# Fitting a helical minibinder to an integrase core domain

This site poses a mixed chemical problem: aromatic and aliphatic side chains lie among positive charges and exposed backbone groups. A binder has to cover the greasy surfaces without leaving polar groups stripped of water and unpaired. The target is an integrase core domain from Mycoplasmatota, and the binder has 63 residues in three helices. All structures and outcomes here are computed predictions, so real binding may differ.

Target sequence: MNIKKVHGLILTRYSVYRYMRLNQVQSIIRKKKFRWGARPHIKIPNLLKRDFTTERPNEKWSIDISYLFCKERILYLCAIKDMYDKSIVSYKISRFMSHDFVLNTVKMAISDVPQHQRLGLIIHSNQGAQFTSQVYSNLLKENNIKQSASFKGSCVDNSPIESWFSSLKSECAYLNDKMSESEMILKVEDYIKYYNEERLQKKIKELAPIQYRKQALSRFFI

Starting binder: MSEEEQDAAQRGFTRALHKGLSPKSPAFKKAGEAFIRRIQESNDLDYDQARDILLELRAEFYR

Modelled complex:
């Protein structure tokens, strides 16, 4: 009776239809069982609504994942950027897309920032599966961090972190063709260090992001 | 184990991209499906969530 009882194997059907022409394969449903892996999406509000203004460090952070195409493989870059001082607060480069990869990027950021220096912190993401998982939401909640996500499908909610990824790619990752994995890792790590410590920016009083961040932290918190 | 399998599928998909295979070709579809499946398994995602990751990767490749 149930020819394809395993729902979890299939769907969204929409993408499957596009690639495999599965119009004749109906997802069944009954309940339960479904394929695997199916988890409810968590509904996450947009707490920014295009307002990226900030008055202090650790008020609003952006998080996102970008992809780095090497000669032999793809690397994933997860980064957290402070909207006030423009610094890259933390990042991780990984060979694997995993929950741990994203969670560890957040854990690194908050381990470097005492809770009293981030009261009311908002971390803003897109609606990607990596940021709508229960595990991710629990980590933020357990650390008293407010979770925000862009409106689904809205390009105008793309944060400054997307702009920063574009700069990384044009100025470093893809400046020359086809780096190996090891070359890419080294170049990206060097670029982030340069960006944080040496790249002067007019919007933060001609200071590098980390310089501005340190100055602001001493002014606002200790 | 599971991370090694994801890596192998990802490299297979990356090769299909670099060869410029048509998205309609059987080889491209096979490589994409294998990668989607490994992302699903490694992250406890449903198929649509994993496919969206692959589609984002593909869009980035052509950007």
């Amino acid at each position: 009776m149930n020819i394809k009882k395993v729902h979890g194997l299939i769907l969204t059907r929409y993408s499957v239809y596009r690639y495999m022409r599965l119009n004749q394969v109906q997802s069944i449903i009954r309940k339960k069982k479904f394929r695997w892996g199916a988890r409810p999406h968590i509904k996450i509000p947009n707490l920014l609504k295009r307002d990226f203004t900030t008055e202090r460090p650790n008020e609003k952070w952006s998080i996102d994942i970008s992809y780095l195409f090497c000669k032999e493989r793809i690397l994933y870059l997860c980064a957290i950027k402070d909207m006030y001082d423009k610094s890259i607060v933390s990042y991780k480069i990984s060979r694997f897309m995993s929950h741990d990869f994203v969670l560890n990027t957040v854990k690194m950021a908050i381990s470097d920032v005492p809770q009293h220096q981030r009261l009311g912190l908002i971390i803003h993401s897109n609606q990607g599966a990596q940021f709508t998982s229960q595990v991710y939401s629990n980590l933020l909640k357990e650390n008293n961090i407010k979770q925000s996500a862009s409106f689904k499908g809205s390009c105008v909610d793309n944060s400054p972190i997307e702009s920063w990824f574009s700069s990384l790619k044009s100025e470093c990752a893809y400046l020359n063709d086809k780096m190996s994995e090891s070359e890419m890792i080294l170049k990206v790590e060097d670029y982030i260090k340069y960006y944080n410590e040496e790249r002067l920016q007019k919007k933060i009083k001609e200071l590098a992001p980390i310089q501005y961040r340190k100055q602001a932290l001493s002014r606002f918190f200790i | 184990m599971s991370e090694e399998e994801q890596d192998a599928a990802q490299r297979g998909f990356t090769r299909a991209l670099h060869k410029g295979l048509s998205p309609k070709s059987p080889a491209f579809k096979k490589a994409g499906e294998a990668f989607i499946r490994r992302i699903q398994e490694s992250n406890d995602l449903d198929y649509d969530q994993a496919r969206d990751i692959l589609l984002e990767l593909r869009a980035e490749f052509y950007r």

Each candidate is compared with the parent, the best design so far. Its substitutions carry forward only if it becomes the new parent.

## Helices 1 and 2 and the loop before helix 3

Candidate 1 makes E3H and D7H in helix 1. Both original residues rest against target F96, and D7 forms a salt bridge with target R73. Is this a worse binder than the parent?

Result: Yes, it is predicted to bind worse, and no reliable pose emerges. Histidine cannot supply the negative charge that paired with R73, a plausible cause, though neither substitution is tested alone.

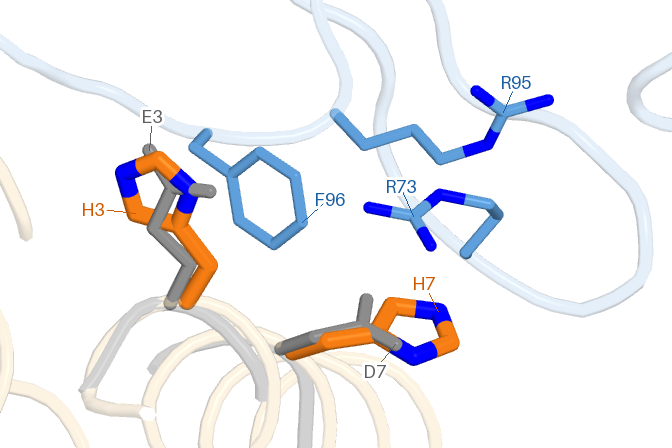
D7H and E3H laid onto the parent's pose near target R73, R95 and F96, with old side chains gray, new ones orange and target residues blue. Each close-up shows one of several predicted models, with close polar atoms joined by dashes; a bond that most other predictions lack is treated as absent in the text.

Candidate 2 makes K29I and R37M at helix 2 positions with no consistent target contact. Is there any binding benefit?

Result: No predicted benefit, and no harm. Neither new side chain engages the target, which may explain the tolerance, although the pose shifts.

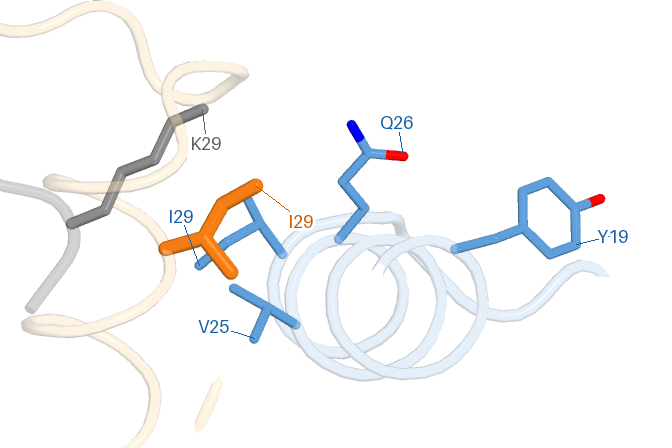
Binder K29I, shown with target Y19, V25, Q26 and I29.

Candidate 3 makes R11H and F35I. In helix 1, R11 lies against the similarly charged target R73; in helix 2, F35 grazes target Y76. What is the verdict?

Result: Unfavourable, with much weaker predicted binding and no dependable pose. Removing a charge repulsion might be expected to help, so the contacts do not explain this.

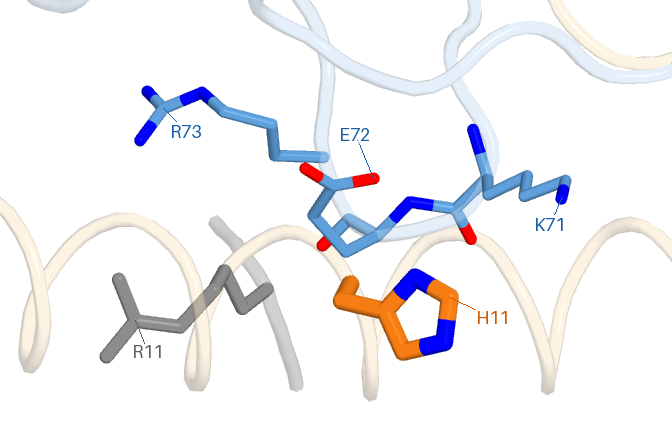
R11H laid onto the parent's pose beside target K71, E72 and R73.

Candidate 4 makes Q40H, D46W and Y47L around the loop. Binder Q40 touches target W36, D46 touches target A38, and Y47 has no regular partner. Does this undermine what the parent does well?

Result: Yes, predicted binding falls sharply, and the placement is uncertain. Bulky tryptophan may disturb the loop, but any of the three could contribute.

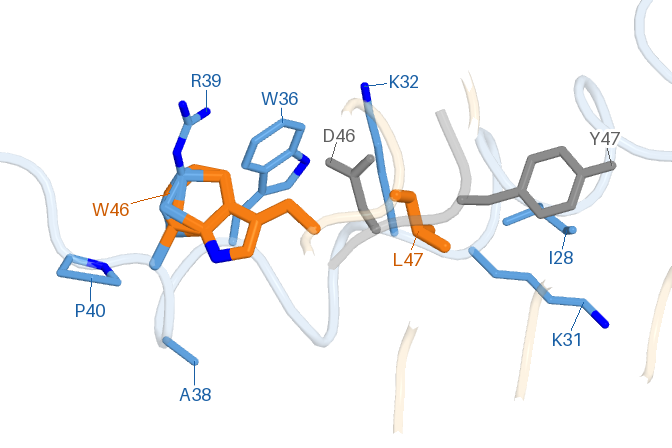
D46W and Y47L, shown with target W36, A38 and R39.

## Helix 3 and its partners

Candidate 5 makes E56F and E60Q in helix 3. Binder E56 hydrogen-bonds to target Y67, while E60 lies against target Y67 and F69 and pairs with K169. Is this a worse binder than the parent?

Result: Yes, it is expected to bind far worse, with no trustworthy pose. Phenylalanine cannot make the hydrogen bond to Y67, one possible reason.

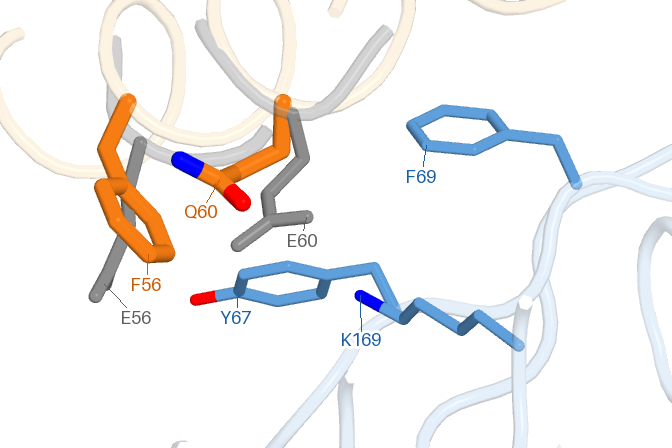
E60Q and E56F laid onto the parent's pose near target Y67, F69 and K169.

Candidate 6 makes Q49L and R58F, also in helix 3. Binder Q49 touches target A129, and R58 has no lasting contact. Does binding benefit?

Result: No, the pair is a large predicted liability. The binder cannot be placed reliably, and the cause is unclear.

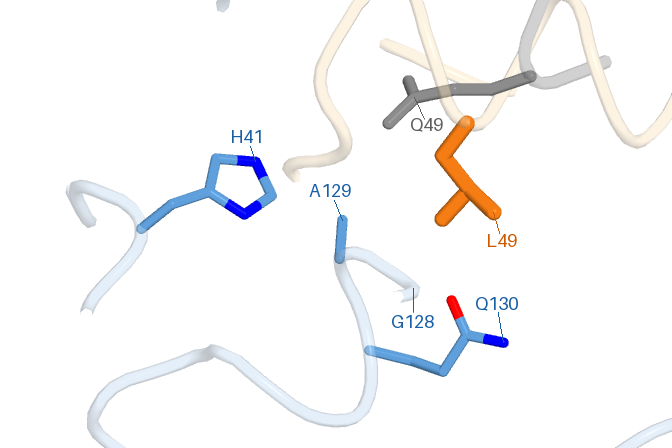
Q49L, shown with target H41, G128, A129 and Q130.

## Helix 2 and the target loop around M97

Candidate 7 makes R38Y in helix 2 and D48K in helix 3. Neither original residue consistently touches the target. What is the verdict?

Result: Favourable: predicted binding improves, and this becomes the parent. Binder Y38 lies against target F96 and hydrogen-bonds to the M97 backbone, while K48 finds no partner. The pose shifts, moving binder Q10 from target I74 to Y76. Tyrosine's ring and hydroxyl seem to suit this mixed surface, though its effect is not isolated.

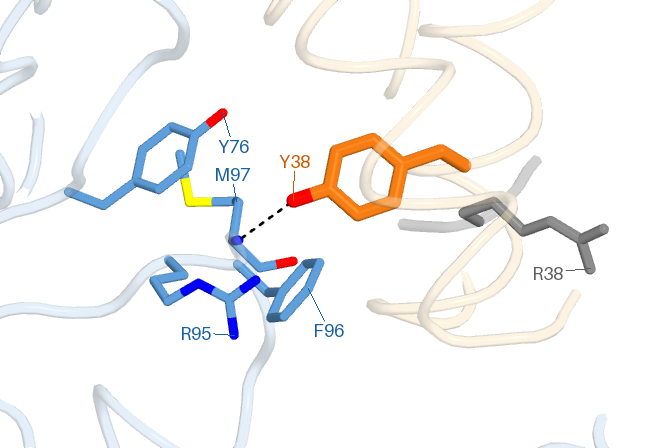
R38Y beside target Y76, R95, F96 and M97.

Candidate 8 makes E3A, R11Y and N43D. Binder E3 brushes target F96, and R11 sits near target R73. At the end of helix 2, N43 touches target M97 and S98 and hydrogen-bonds to the M97 and H99 backbone. Does this undermine the parent's fit?

Result: Yes, severely in the prediction, leaving no clear pose. Aspartate adds a charge and lacks asparagine's hydrogen-bond donor, which may suit that backbone poorly; the other substitutions may also matter.

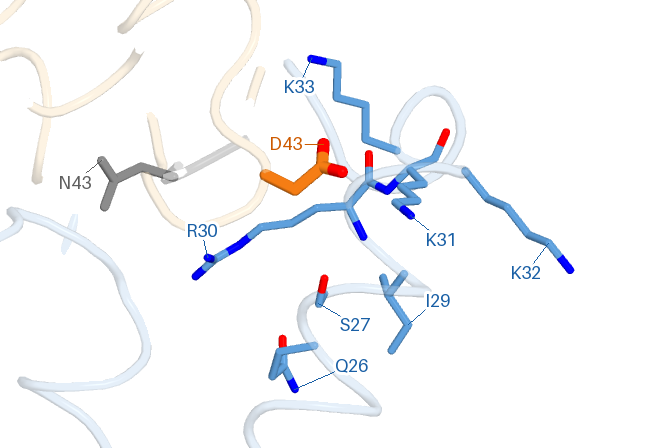
N43D laid onto the parent's pose, shown with target residues including R30, K31, K32 and K33.

Candidate 9 makes N43M and L57V. Binder N43 bonds to the target loop's backbone, and L57 in helix 3 contacts target Y67, F69 and I74. Is this a worse binder than the parent?

Result: No, it is predicted to bind far better and becomes the parent. Binder M43 spreads across target M97, S98, H99 and Q130, and its backbone hydrogen-bonds to H99. Binder V57 keeps target Y67 and F69, and binder L17 now reaches F69 too. Flexible methionine may fill the loop more fully while the smaller valine lets neighbours settle, but their contributions cannot be separated.

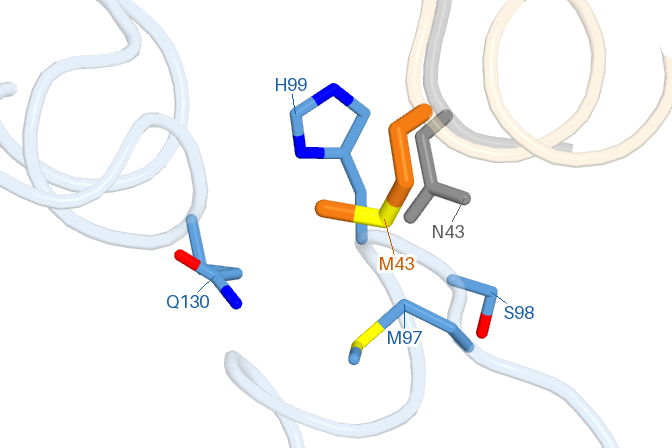
N43M among target M97, S98, H99 and Q130.

Candidate 10 makes D7I, F35Y and M43Q. Binder D7 pairs with target R73 and touches F96, F35 skims target I74 and Y76, and M43 spans target M97 to H99 and Q130. Is there any binding benefit?

Result: None; the set is a large predicted liability. Binder I7 keeps F96 but loses the salt bridge. Binder Q43 bonds to the target backbone but gives up H99 and Q130. These losses may outweigh the new hydrogen bond from binder Y35 to target Y76.

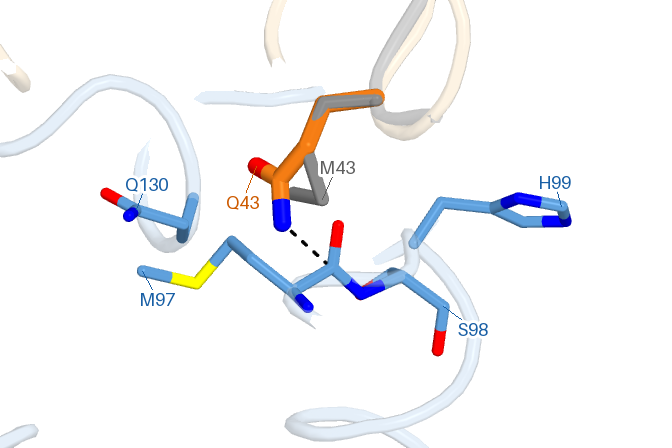
M43Q near target M97, S98, H99 and Q130, with the parent laid onto the new pose.

## The target strands and their flanking loops

Candidate 11 makes E41W and E56L. The backbone of E41, in helix 2, hydrogen-bonds to target R35, and E56 bonds to target Y67. What is the verdict?

Result: Unfavourable, with far weaker computed binding. The binder adopts a different pose, with W41 on target M97 and L56 on target Q24 and V25. Losing the Y67 bond may release helix 3.

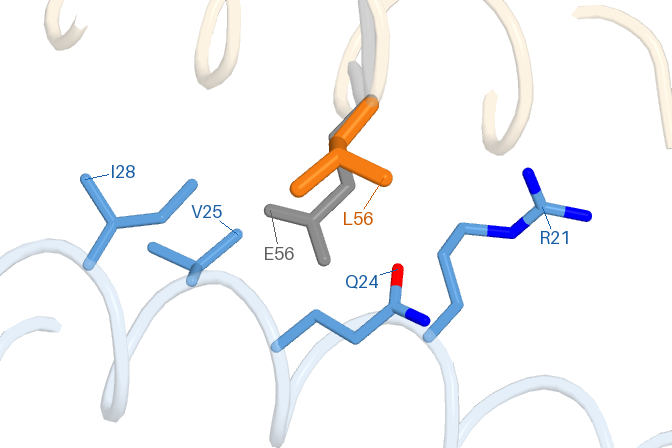
E56L near target R21, Q24, V25 and I28, with the parent laid onto the new pose.

Candidate 12 makes Q40M and E60Q. Binder Q40 now lacks a regular partner, while E60 contacts target S66, Y67 and F69 and pairs with K169. Does this undermine what the parent does well?

Result: No, predicted binding keeps pace, and the parent stays. Binder M40 remains unengaged. Q60 keeps the aromatic contacts and hydrogen-bonds to target S66, K169 and the Y67 backbone, apparently compensating for the salt bridge. This points toward E56F as the trouble in candidate 5, although the parents differ.

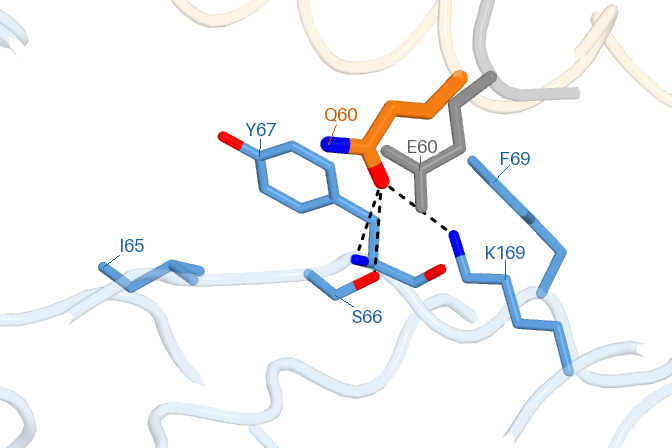
E60Q beside target S66, Y67, F69 and K169.

Candidate 13 makes T14Y, L17S and D52Y. In helix 1, T14 touches target E72 and R73, and L17 touches target F69; D52 in helix 3 has no stable contact. Is this a worse binder than the parent?

Result: Yes, it is modelled to bind far worse, in a different pose. Binder Y14 meets target K71, E72 and R73, Y52 meets target V25 and I28, and S17 loses F69. The new rings may favour a poorer arrangement, and serine may be too small to cover F69.

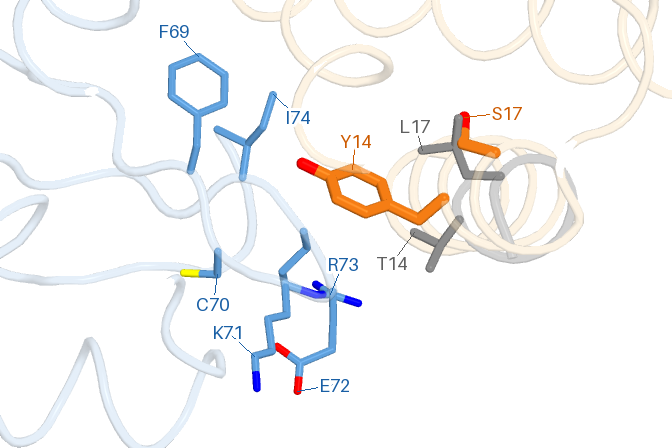
T14Y and L17S near target F69 through I74, with the parent laid onto the new pose.

Candidate 14 makes Q40M, E41Y and E56Y. Binder Q40 is unengaged, the E41 backbone bonds to target R35, and E56 bonds to target Y67. Does binding benefit?

Result: No, the set is a predicted liability. Binder Y56 touches Y67 without the hydrogen bond, and neither M40 nor Y41 holds a contact. The pose shifts, and binder D44 loses its salt bridge to target R39. The missing polar contacts plausibly explain the decline.

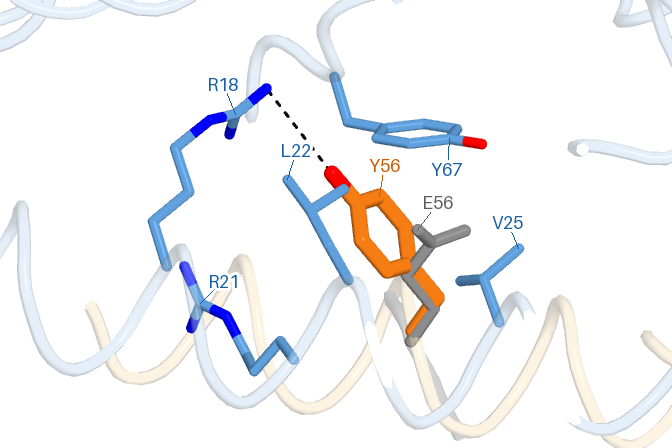
E56Y with target R18, R21, L22, V25 and Y67, the parent laid onto the new pose.

Candidate 15 makes S42K, M43L and E56V. In helix 2, S42 hydrogen-bonds to the target M97 backbone and M43 fills that loop; E56 bonds to target Y67. What is the verdict?

Result: Unfavourable, with much weaker expected binding and no secure pose. Valine cannot keep the Y67 bond, and long lysine or branched leucine may fit the loop poorly.

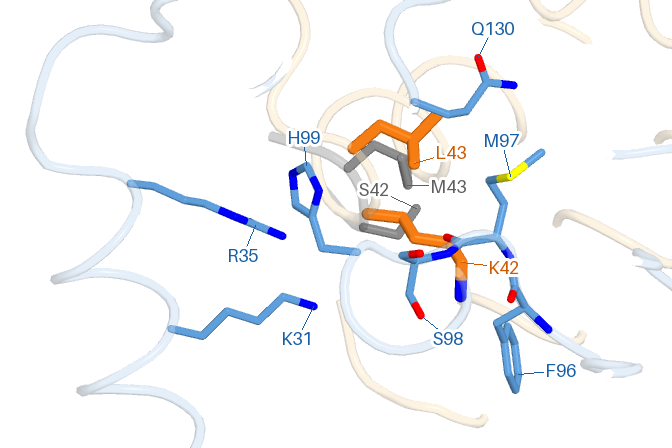
M43L and S42K laid onto the parent's pose near target M97, S98, H99 and Q130.

Candidate 16 makes I53Y and E60K in helix 3. Binder I53 lightly touches target Y67 and Q130, while E60 bonds to target S66 and K169. Does this undermine the parent's fit?

Result: Yes, predicted binding drops steeply. Binder Y53 reaches target Y67 and M97, and K60 still rests on target Y67 and F69 but loses both polar partners. A positive charge beside K169 is a likely cost, though Y53 may contribute.

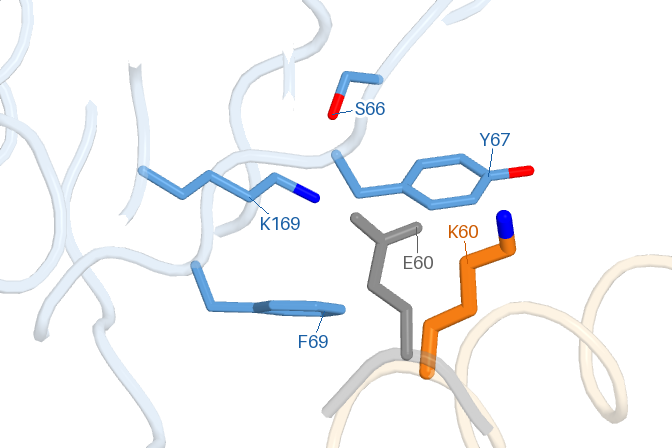
E60K beside target S66, Y67, F69 and K169.

Candidate 17 makes Q10N, F13L and F35Y. In helix 1, Q10 hydrogen-bonds to target Y76 and the R95 backbone, and F13 grazes target I74. Binder F35 skims I74 and Y76. Is this a worse binder than the parent?

Result: No, it is predicted to bind better and becomes the parent. Binder N10 hydrogen-bonds to target Y76 and the I74 backbone, L13 settles on I74, and Y35 bonds to Y76. Together they seem to fit this strand more closely, although binder Y38 loses contact with target F96. F35Y also appears in candidate 10, so it cannot ensure a gain.

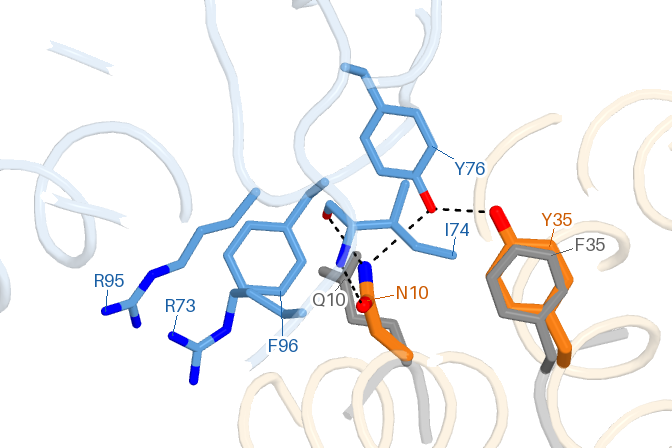
Q10N and F35Y near target R73, I74, Y76, R95 and F96.

## The whole interface

Candidate 17 is the best design overall, with far better predicted binding than the start. It carries Q10N, F13L, F35Y, R38Y, N43M, D48K and L57V.

Final binder: MSEEEQDAANRGLTRALHKGLSPKSPAFKKAGEAYIRYIQESMDLDYKQARDILLEVRAEFYR

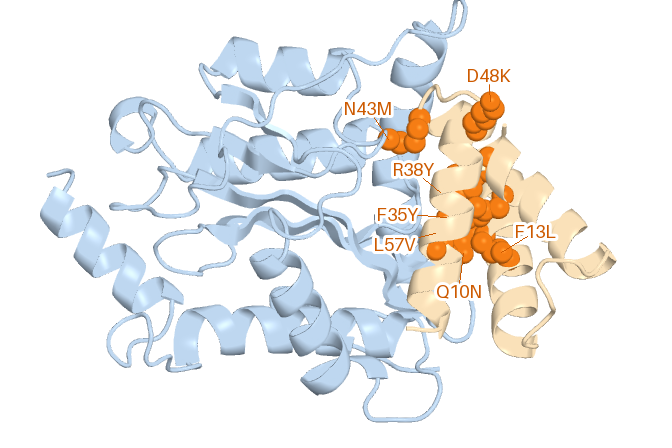
The final complex, with the target pale blue, the binder pale orange and side chains that differ from the start as orange spheres.

Because the substitutions come in groups, preferences at single positions are inferences. Against the target's M97 loop, the predictions favour flexible, nonpolar methionine at binder position 43, with hydroxyls at 38 and 42 to meet the backbone. Near target I74 and Y76, they favour a short amide at 10, leucine at 13 and tyrosine at 35 together. Nonpolar binder residues at 17, 57 and 61 cover target F69.

The predictions also favour keeping polar partners: aspartate at 7 for target R73, glutamate at 56 for target Y67, and glutamate or glutamine at 60 for target K169. Binder R11 is worth retaining despite its like-charged neighbour, since both candidates replacing it fare poorly. They argue against aliphatic or aromatic residues at 56, a positive charge at 60, and adding hydrophobic bulk at the expense of these polar pairings.